# Side-chain swaps in a minibinder against dihydrofolate reductase

A loop histidine, touched by two binder tyrosines at once, marked the site where a 73-residue minibinder met dihydrofolate reductase from Aerococcaceae. All structures and binding outcomes described here were computed rather than measured.

Target sequence: MIYFVYAQDLQGGIGFQGNLPWHLPNDLKFFKATTMGHTMLMGRKTFEAMDCRLLPGRKTIVMTQQANYGQDIAGLQVLHTVPEILALAESEDIYIIGGAQIFDLFWDQVDVIYRTVIEATFTCDTHVKNLDPKLWRLVKIEVYEKSPTNPYRHRIEVWVRLDKEERKGGLND

Starting binder: MKPYLYSYGLYILLLDFVDEEDFDEITLAYEDENGKVYFFSKSPEVLEILKEVAEKLGFEYELFEGRMKDFVQ

Backbone model:
Amino acid sequence: MIYFVYAQDLQGGIGFQGNLPWHLPNDLKFFKATTMGHTMLMGRKTFEAMDCRLLPGRKTIVMTQQANYGQDIAGLQVLHTVPEILALAESEDIYIIGGAQIFDLFWDQVDVIYRTVIEATFTCDTHVKNLDPKLWRLVKIEVYEKSPTNPYRHRIEVWVRLDKEERKGGLND
Amino acid sequence: MKPYLYSYGLYILLLDFVDEEDFDEITLAYEDENGKVYFFSKSPEVLEILKEVAEKLGFEYELFEGRMKDFVQ
Repeated sequence: MIYFVYAQDLQGGIGFQGNLPWHLPNDLKFFKATTMGHTMLMGRKTFEAMDCRLLPGRKTIVMTQQANYGQDIAGLQVLHTVPEILALAESEDIYIIGGAQIFDLFWDQVDVIYRTVIEATFTCDTHVKNLDPKLWRLVKIEVYEKSPTNPYRHRIEVWVRLDKEERKGGLND
Repeated sequence: MKPYLYSYGLYILLLDFVDEEDFDEITLAYEDENGKVYFFSKSPEVLEILKEVAEKLGFEYELFEGRMKDFVQ
């Protein structure tokens, strides 16, 4: 299966100048818990924003058009095409963590979305698409109040894709 | 250098070495373009843990007791 994991502001903003525009430790704890023991997929810019580091306990795949990217990084897997990722997704779960371009590439293939919605608006230069409730079902939500260590009210949501047959059958729901 | 910019790669890395209660006591962590890390906390105990983590991982580091705004004009 294919999963997305991301955090956004109220307007779908996910980044500014290659960084998160917020400090929200609880979201990072959720990211770790959700990705641990799984395969992560990210674009080159997202990997470079993580200082080209491989996180313990998680397999890392970078998707890029650069043929020889990361040859000197032991344990890094590099793939180049959407079909390669889809083929791998038949035998293992793939957790896509960004950036926006990679989310866009897999938007029609993603099965489950883990998203954090921060109840604030930030200056962002990078955005993710909205979830259409005709195409997606919210199956879990947990709300967190702001605190001294997590200065924004936020919610963590799990959405599942409604398949094309469900959408046709649901036309008169 | 942009000392107030959030380095999410560094924070994610720290979660594998610092327990969740101590992680909450980090008021700021960032890494400059040369790979030096800067840790801010109001807890001297958490700063000692962060020092040990930085030494274990081979980072050059600097520790500050407080918030970054307490050290920047």

The binder's Tyr6 and Tyr11 rested on that histidine, His23, while its first helix covered the target's nonpolar Leu20, Leu28, Phe31, Met50 and Leu55. Around this patch, binder Asp16 paired with target Lys32 and Arg58, and binder Asp24 with target Lys29. Each mutant was made from the running best, initially this design, and compared with it.

## Tyr8Arg/Asp16Glu

In the prediction, Tyr8Arg/Asp16Glu seemed not to matter for binding. In the binder's first helix, Arg8 kept the tyrosine's contact with target Leu20 but lost Met50. Glu16 held the salt bridge to target Arg58 and traded the one to Lys32 for a backbone hydrogen bond. The binder also shifted, making and breaking other contacts in ways that may have offset each other. Neither swap was kept.

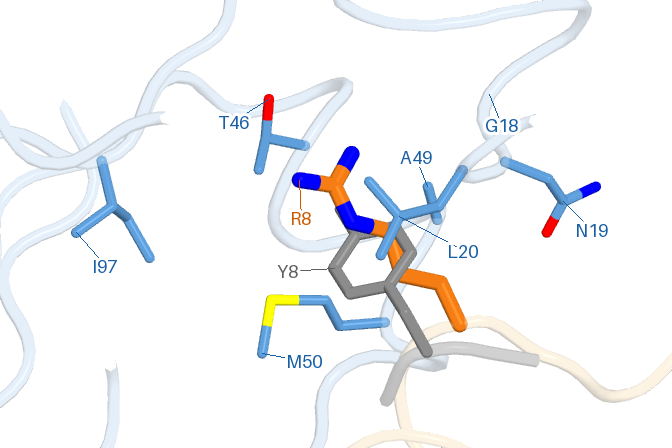
Tyr8Arg near target Leu20, Met50 and Ile97, with the old side chain gray, the new one orange and target residues blue. Here and below, any dashes link polar atoms that lie close in one sampled model; the text counts only contacts that most of the models share.

## Asp16Glu/Glu31Lys

Asp16Glu/Glu31Lys was a large predicted improvement on the running best. On the binder's first strand, Glu31 had paired with target Arg53 but lay close to the like-charged Asp51. Lys31 formed a salt bridge with that aspartate, plausibly turning repulsion into attraction. Glu16 still paired with target Arg58, and binder Tyr6 gained a backbone hydrogen bond to target Leu20 and contacts with Pro21 and Trp22. Both swaps were carried forward, their separate shares unresolved.

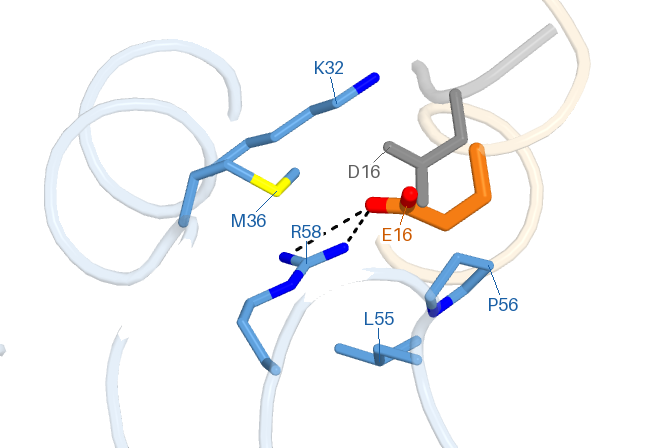
Asp16Glu beside target Lys32, Pro56 and Arg58.

## Tyr6His/Leu15Glu

Adding Tyr6His/Leu15Glu was expected to make binding much weaker. Binder Tyr6 had lain along the target loop from Leu20 to His23, and Leu15 against target Leu28, Lys29 and Lys32. The mutant could not be placed reliably, so its contacts were unknown. Burying a carboxylate in place of leucine may have been costly, but either swap could have contributed, and both were dropped.

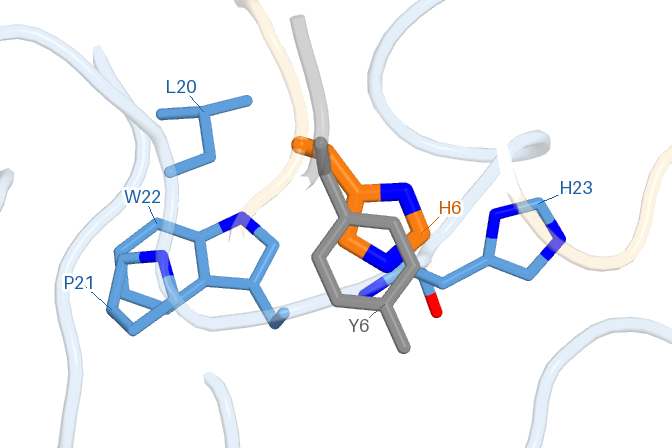
Tyr6His with target Leu20, Pro21, Trp22 and His23.

## Leu28Gly

Leu28Gly amounted to a large computed improvement. The binder's own Leu28, on its first strand, had made no consistent contact with the target, and glycine only grazed target His23. Elsewhere, binder Phe23 gained contact with target Lys29. These small changes did not explain the size of the effect, although removing bulk may have let the binder settle better. The mutant became the running best.

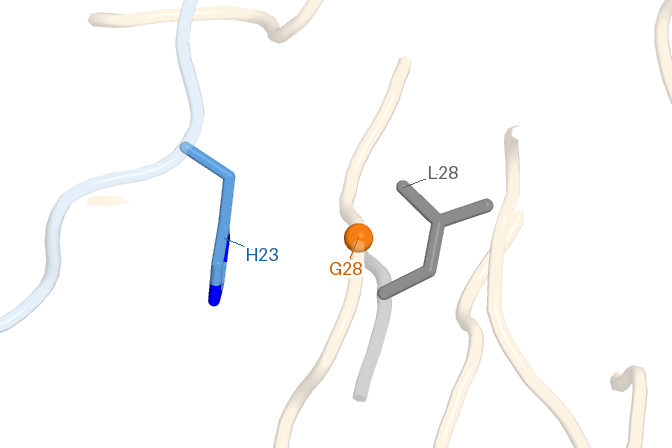
The binder's Leu28Gly swap near target His23.

## Leu5Val

Computed against the running best, Leu5Val was flat for binding. Leu5, in the binder loop before the first helix, had touched target Phe16 and Asn19, whereas the shorter valine reached only Asn19. Binder Phe23 also lost its contact with target Lys29. Neither lost contact appeared essential, and Leu5 stayed.

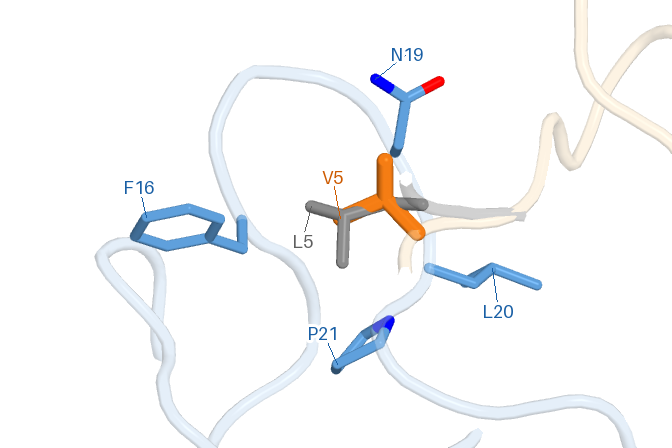
Leu5Val beside target Phe16 and Asn19.

## Tyr6Phe/Tyr8Arg

As modelled, Tyr6Phe/Tyr8Arg seemed to help binding. Phe6 preserved the tyrosine's contacts with target Leu20 through His23, suggesting that the hydroxyl was dispensable. Arg8 stayed against target Leu20, gave up Leu28 and donated a hydrogen bond to the backbone of Ile97.

That bond, well suited to arginine's long reach and polar tip, was a plausible source of the gain. It had been absent when Arg8 appeared in the earlier, neutral mutant, so its formation may depend on the surrounding design. Both swaps were carried forward.

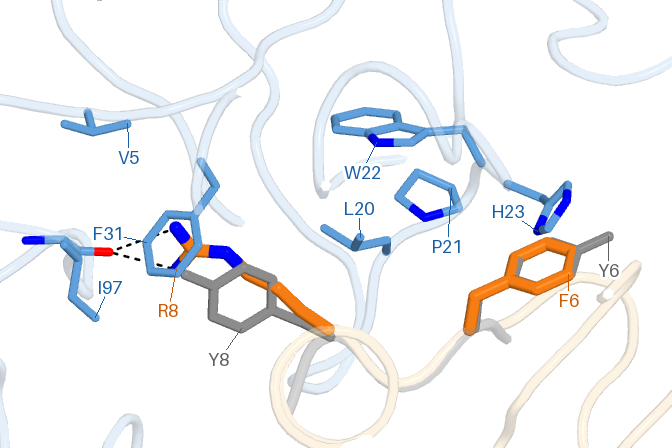
Tyr6Phe/Tyr8Arg among target Leu20, Trp22, His23 and Ile97.

## Leu5Trp/Glu16Tyr

Leu5Trp/Glu16Tyr was a large predicted regression from the running best. Trp5 touched the same target residues as leucine, Phe16 and Asn19. Glu16 had by now formed salt bridges with both target Lys32 and Arg58, and tyrosine replaced these with packing and a hydrogen bond to Arg58. A neutral ring was probably a poor substitute for an acid between two positive charges, though the bulky tryptophan may also have mattered. Neither swap was retained.

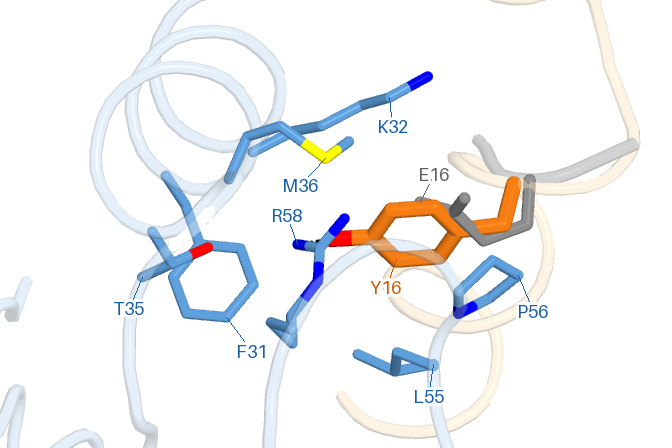
Glu16Tyr beside target Lys32, Leu55, Pro56 and Arg58.

## Arg8Tyr/Lys31Glu

Restoring two starting residues with Arg8Tyr/Lys31Glu was expected to weaken binding. Tyr8 regained target Leu28 but lost the hydrogen bond to Ile97. Lys31 had only brushed target Glu48, Ala49 and Asp51 in the running best, yet glutamate again put a negative charge near Asp51. The lost bond, the repulsion or both could have been responsible, and the running best stood.

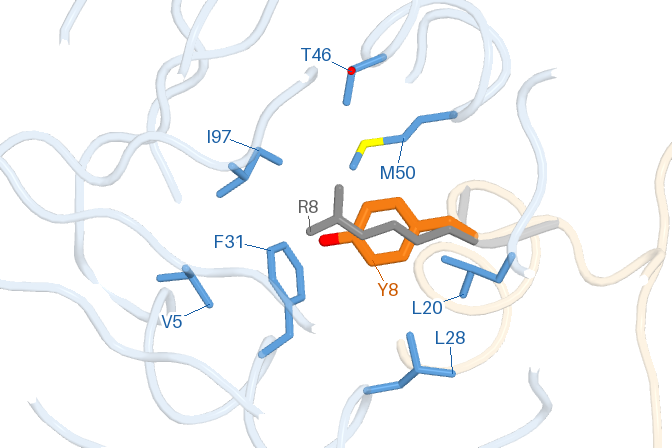
Arg8Tyr near target Leu20, Leu28 and Ile97.

## Thr27Ser/Lys31Tyr

Thr27Ser/Lys31Tyr was a large setback in the prediction. On the binder's first strand, Ser27 lost threonine's faint contact with target His23, while Tyr31 lay against target Asp51 and Arg53. Binder Asp24 also lost touch with target Thr149. Possible costs included removing a positive charge near target acids and losing threonine's strand-favoring branched side chain. Both swaps were discarded.

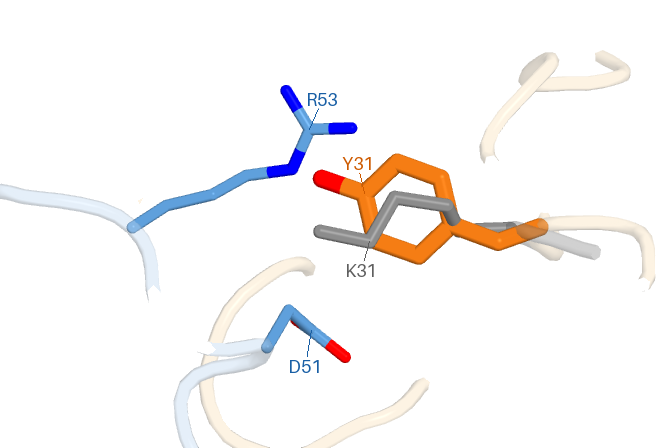
Lys31Tyr near target Asp51 and Arg53, with the old binder laid onto the new pose.

## Phe23Leu

The computed outcome of Phe23Leu was negative for binding. From the binder's second helix, leucine reached the same target residues as phenylalanine, namely Pro25, Leu28 and Lys29, although binder Leu15 lost its contact with Lys29. The broader aromatic ring probably filled this surface more fully. Phe23 was retained.

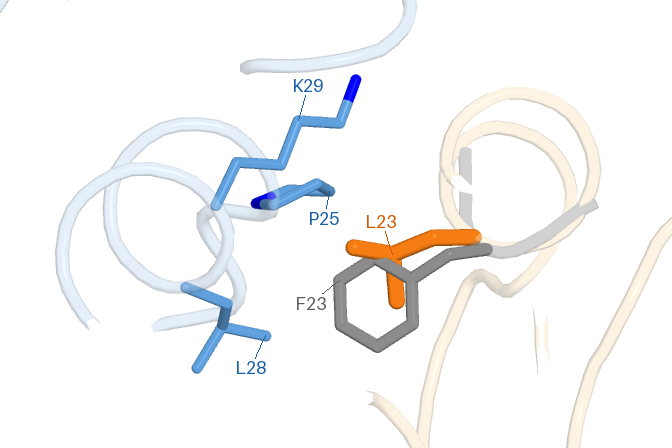
Phe23Leu against target Pro25, Leu28 and Lys29.

## Leu5Pro/Phe6Asn

Leu5Pro/Phe6Asn seemed to make no difference to predicted binding. Pro5 kept target Asn19 and lost Phe16. Asn6 gave up packing against target Leu20 and Pro21, but preserved the backbone hydrogen bond with Leu20 and added a bond to the backbone of Trp22. The polar contact may have compensated for the missing ring. The running best was unchanged.

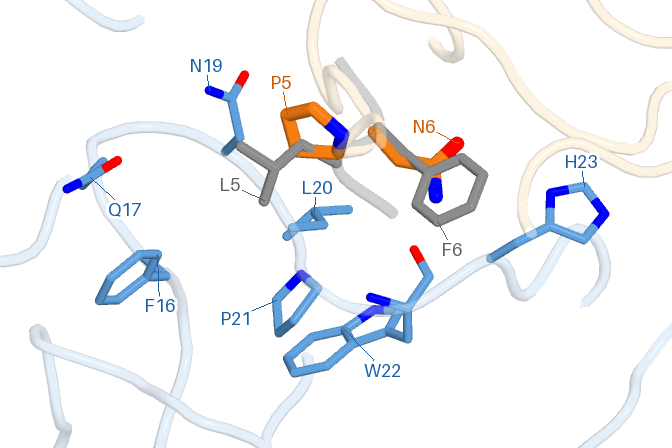
Leu5Pro/Phe6Asn along target Phe16, Asn19, Leu20 and Trp22.

## Ile26Leu

Ile26Leu was modelled as a steep regression from the running best. Ile26, in a binder loop, had made a backbone hydrogen bond to target His23, whereas leucine held no stable contact. Binder Leu5 moved its packing from target Phe16 and Asn19 to Pro21 and Trp22, and Phe6 stopped packing against Leu20. Because the two side chains are the same size, isoleucine's branching next to the backbone may have held the loop in a useful shape. Ile26 stayed.

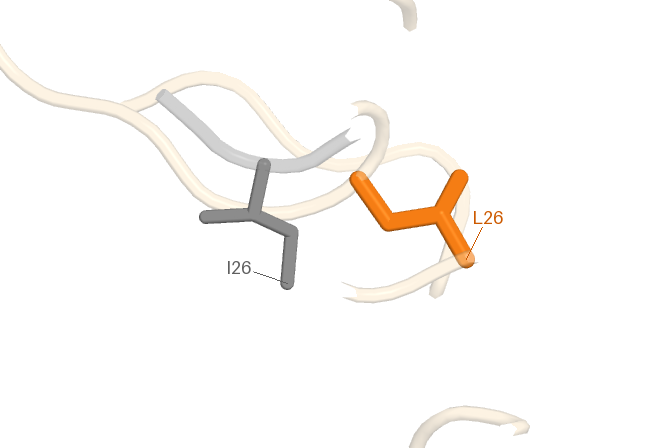
Ile26Leu, with no target residue close enough to be drawn.

## Leu5Phe/Ile12Leu

Adding Leu5Phe/Ile12Leu was predicted to make binding far weaker. Phe5 left target Phe16 for Pro21, Trp22 and His23, while binder Phe6 lost its packing against Leu20, Pro21 and Trp22. In the first helix, Leu12 kept target Phe31 and Leu55 but exchanged Met50 for Leu28. The whole binder shifted, perhaps because the new ring competed with its neighbor or because the helix sat differently. Neither swap was kept.

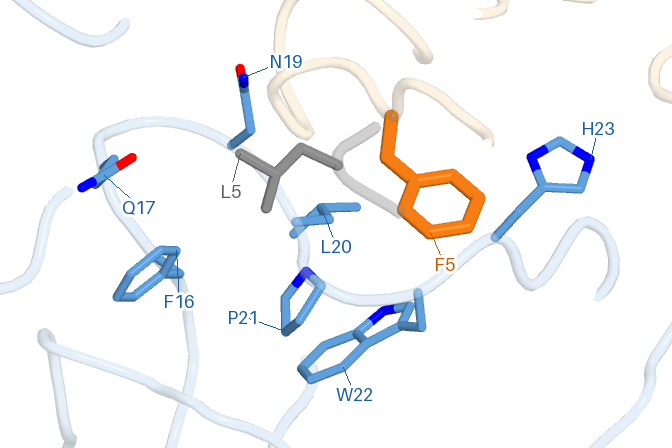
Leu5Phe near target Phe16, Pro21, Trp22 and His23.

## Leu5Tyr/Arg8Tyr

Leu5Tyr/Arg8Tyr amounted to a computed setback. Tyr5 kept leucine's contacts with target Phe16 and Asn19, while Tyr8 again exchanged the bond to target Ile97 for contact with Leu28. This second decline with Tyr8 supported a role for arginine's hydrogen bond, although a cost from the ring at binder position 5 could not be excluded. Both swaps were dropped.

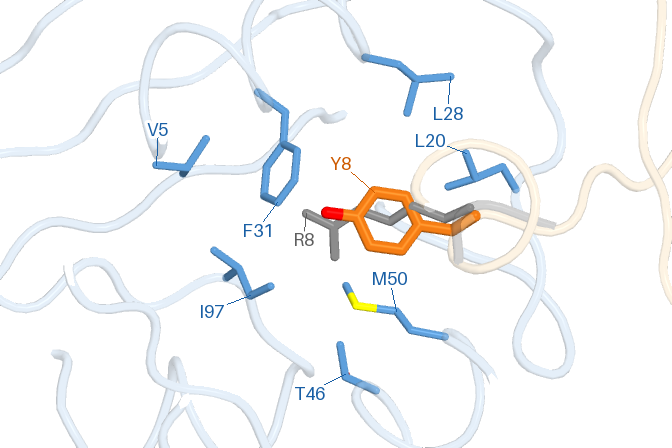
Arg8Tyr among target Leu20, Leu28, Phe31 and Ile97.

## Glu16Asp/Ile26Ser

Computed against the running best, Glu16Asp/Ile26Ser was strongly negative for binding. Glu16 had paired with target Lys32 and Arg58, and Ile26 had bonded to target His23, but the mutant gave no trustworthy arrangement for comparison. Aspartate had made both salt bridges in the starting design, and even leucine had been poorly tolerated at position 26, so serine was the likelier cause. The running best stood.

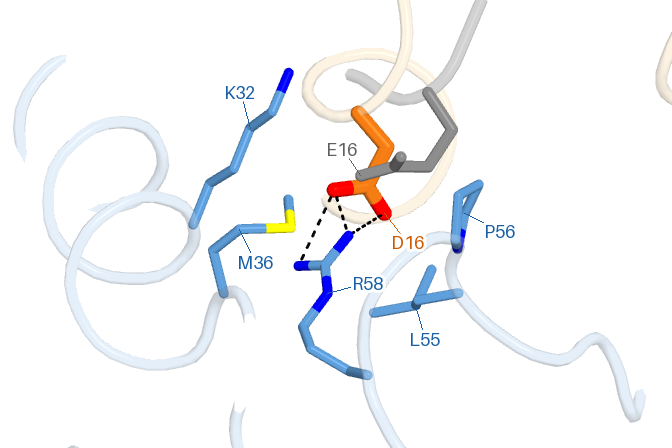
Glu16Asp with target Lys32, Pro56 and Arg58.

## Arg8Leu/Leu57Tyr

In the model, Arg8Leu/Leu57Tyr seemed to hurt binding badly. Leu8 still touched target Leu20, but its side chain could not hydrogen bond to Ile97. In the binder's third helix, Leu57 had rested on target Arg53 and made a backbone hydrogen bond to it, whereas tyrosine scarcely reached it. Binder Leu13 lost Arg53 too. Losses at both sites may have added up, and neither swap was kept.

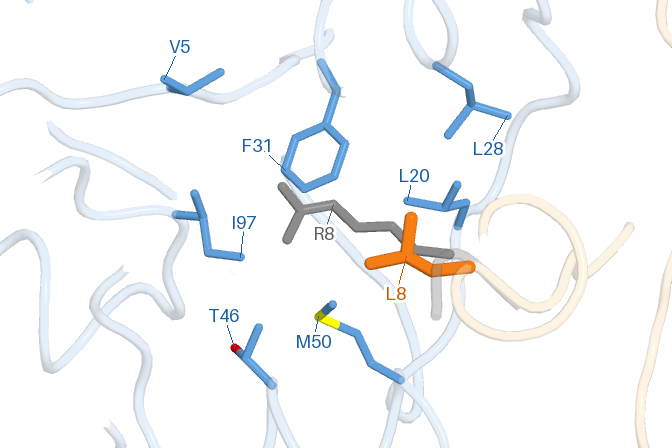
Arg8Leu near target Leu20, Phe31 and Ile97.

## The design with Tyr6Phe/Tyr8Arg/Asp16Glu/Leu28Gly/Glu31Lys

The best design overall carried these five swaps. It ranked far above the start in predicted binding, and its interface was modelled with confidence.

Final binder: MKPYLFSRGLYILLLEFVDEEDFDEITGAYKDENGKVYFFSKSPEVLEILKEVAEKLGFEYELFEGRMKDFVQ

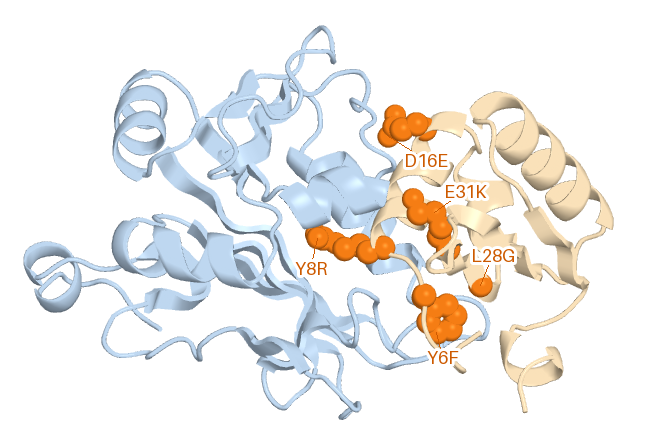
The final complex, with the target pale blue, the binder pale orange and the side chains that differ from the start as orange spheres.

## What the predictions favored

The predictions favored a nonpolar core, with binder Tyr11, Ile12, Leu13 and Leu15 covering target Leu28, Phe31, Met50 and Leu55, and phenylalanine rather than leucine at position 23. Around it, the better designs had an acid at binder position 16 for target Lys32 and Arg58, arginine at 8 reaching the Ile97 backbone, and lysine at 31 near Asp51. These three preferences were inferred from combined swaps.

Along the target loop from Leu20 to His23, backbone hydrogen bonds and shape appeared to matter most. Single swaps strongly favored isoleucine at binder position 26 and glycine at 28, each over leucine. Position 6 accepted tyrosine, phenylalanine or, alongside Pro5, asparagine, all of which kept the backbone bond to target Leu20. Position 5 accepted leucine, valine or proline.

Choices to avoid, with less certainty because each came with a second swap, included an aromatic ring at binder position 5, an acid at 15 or 31, serine at 26, and tyrosine at 16, 31 or 57.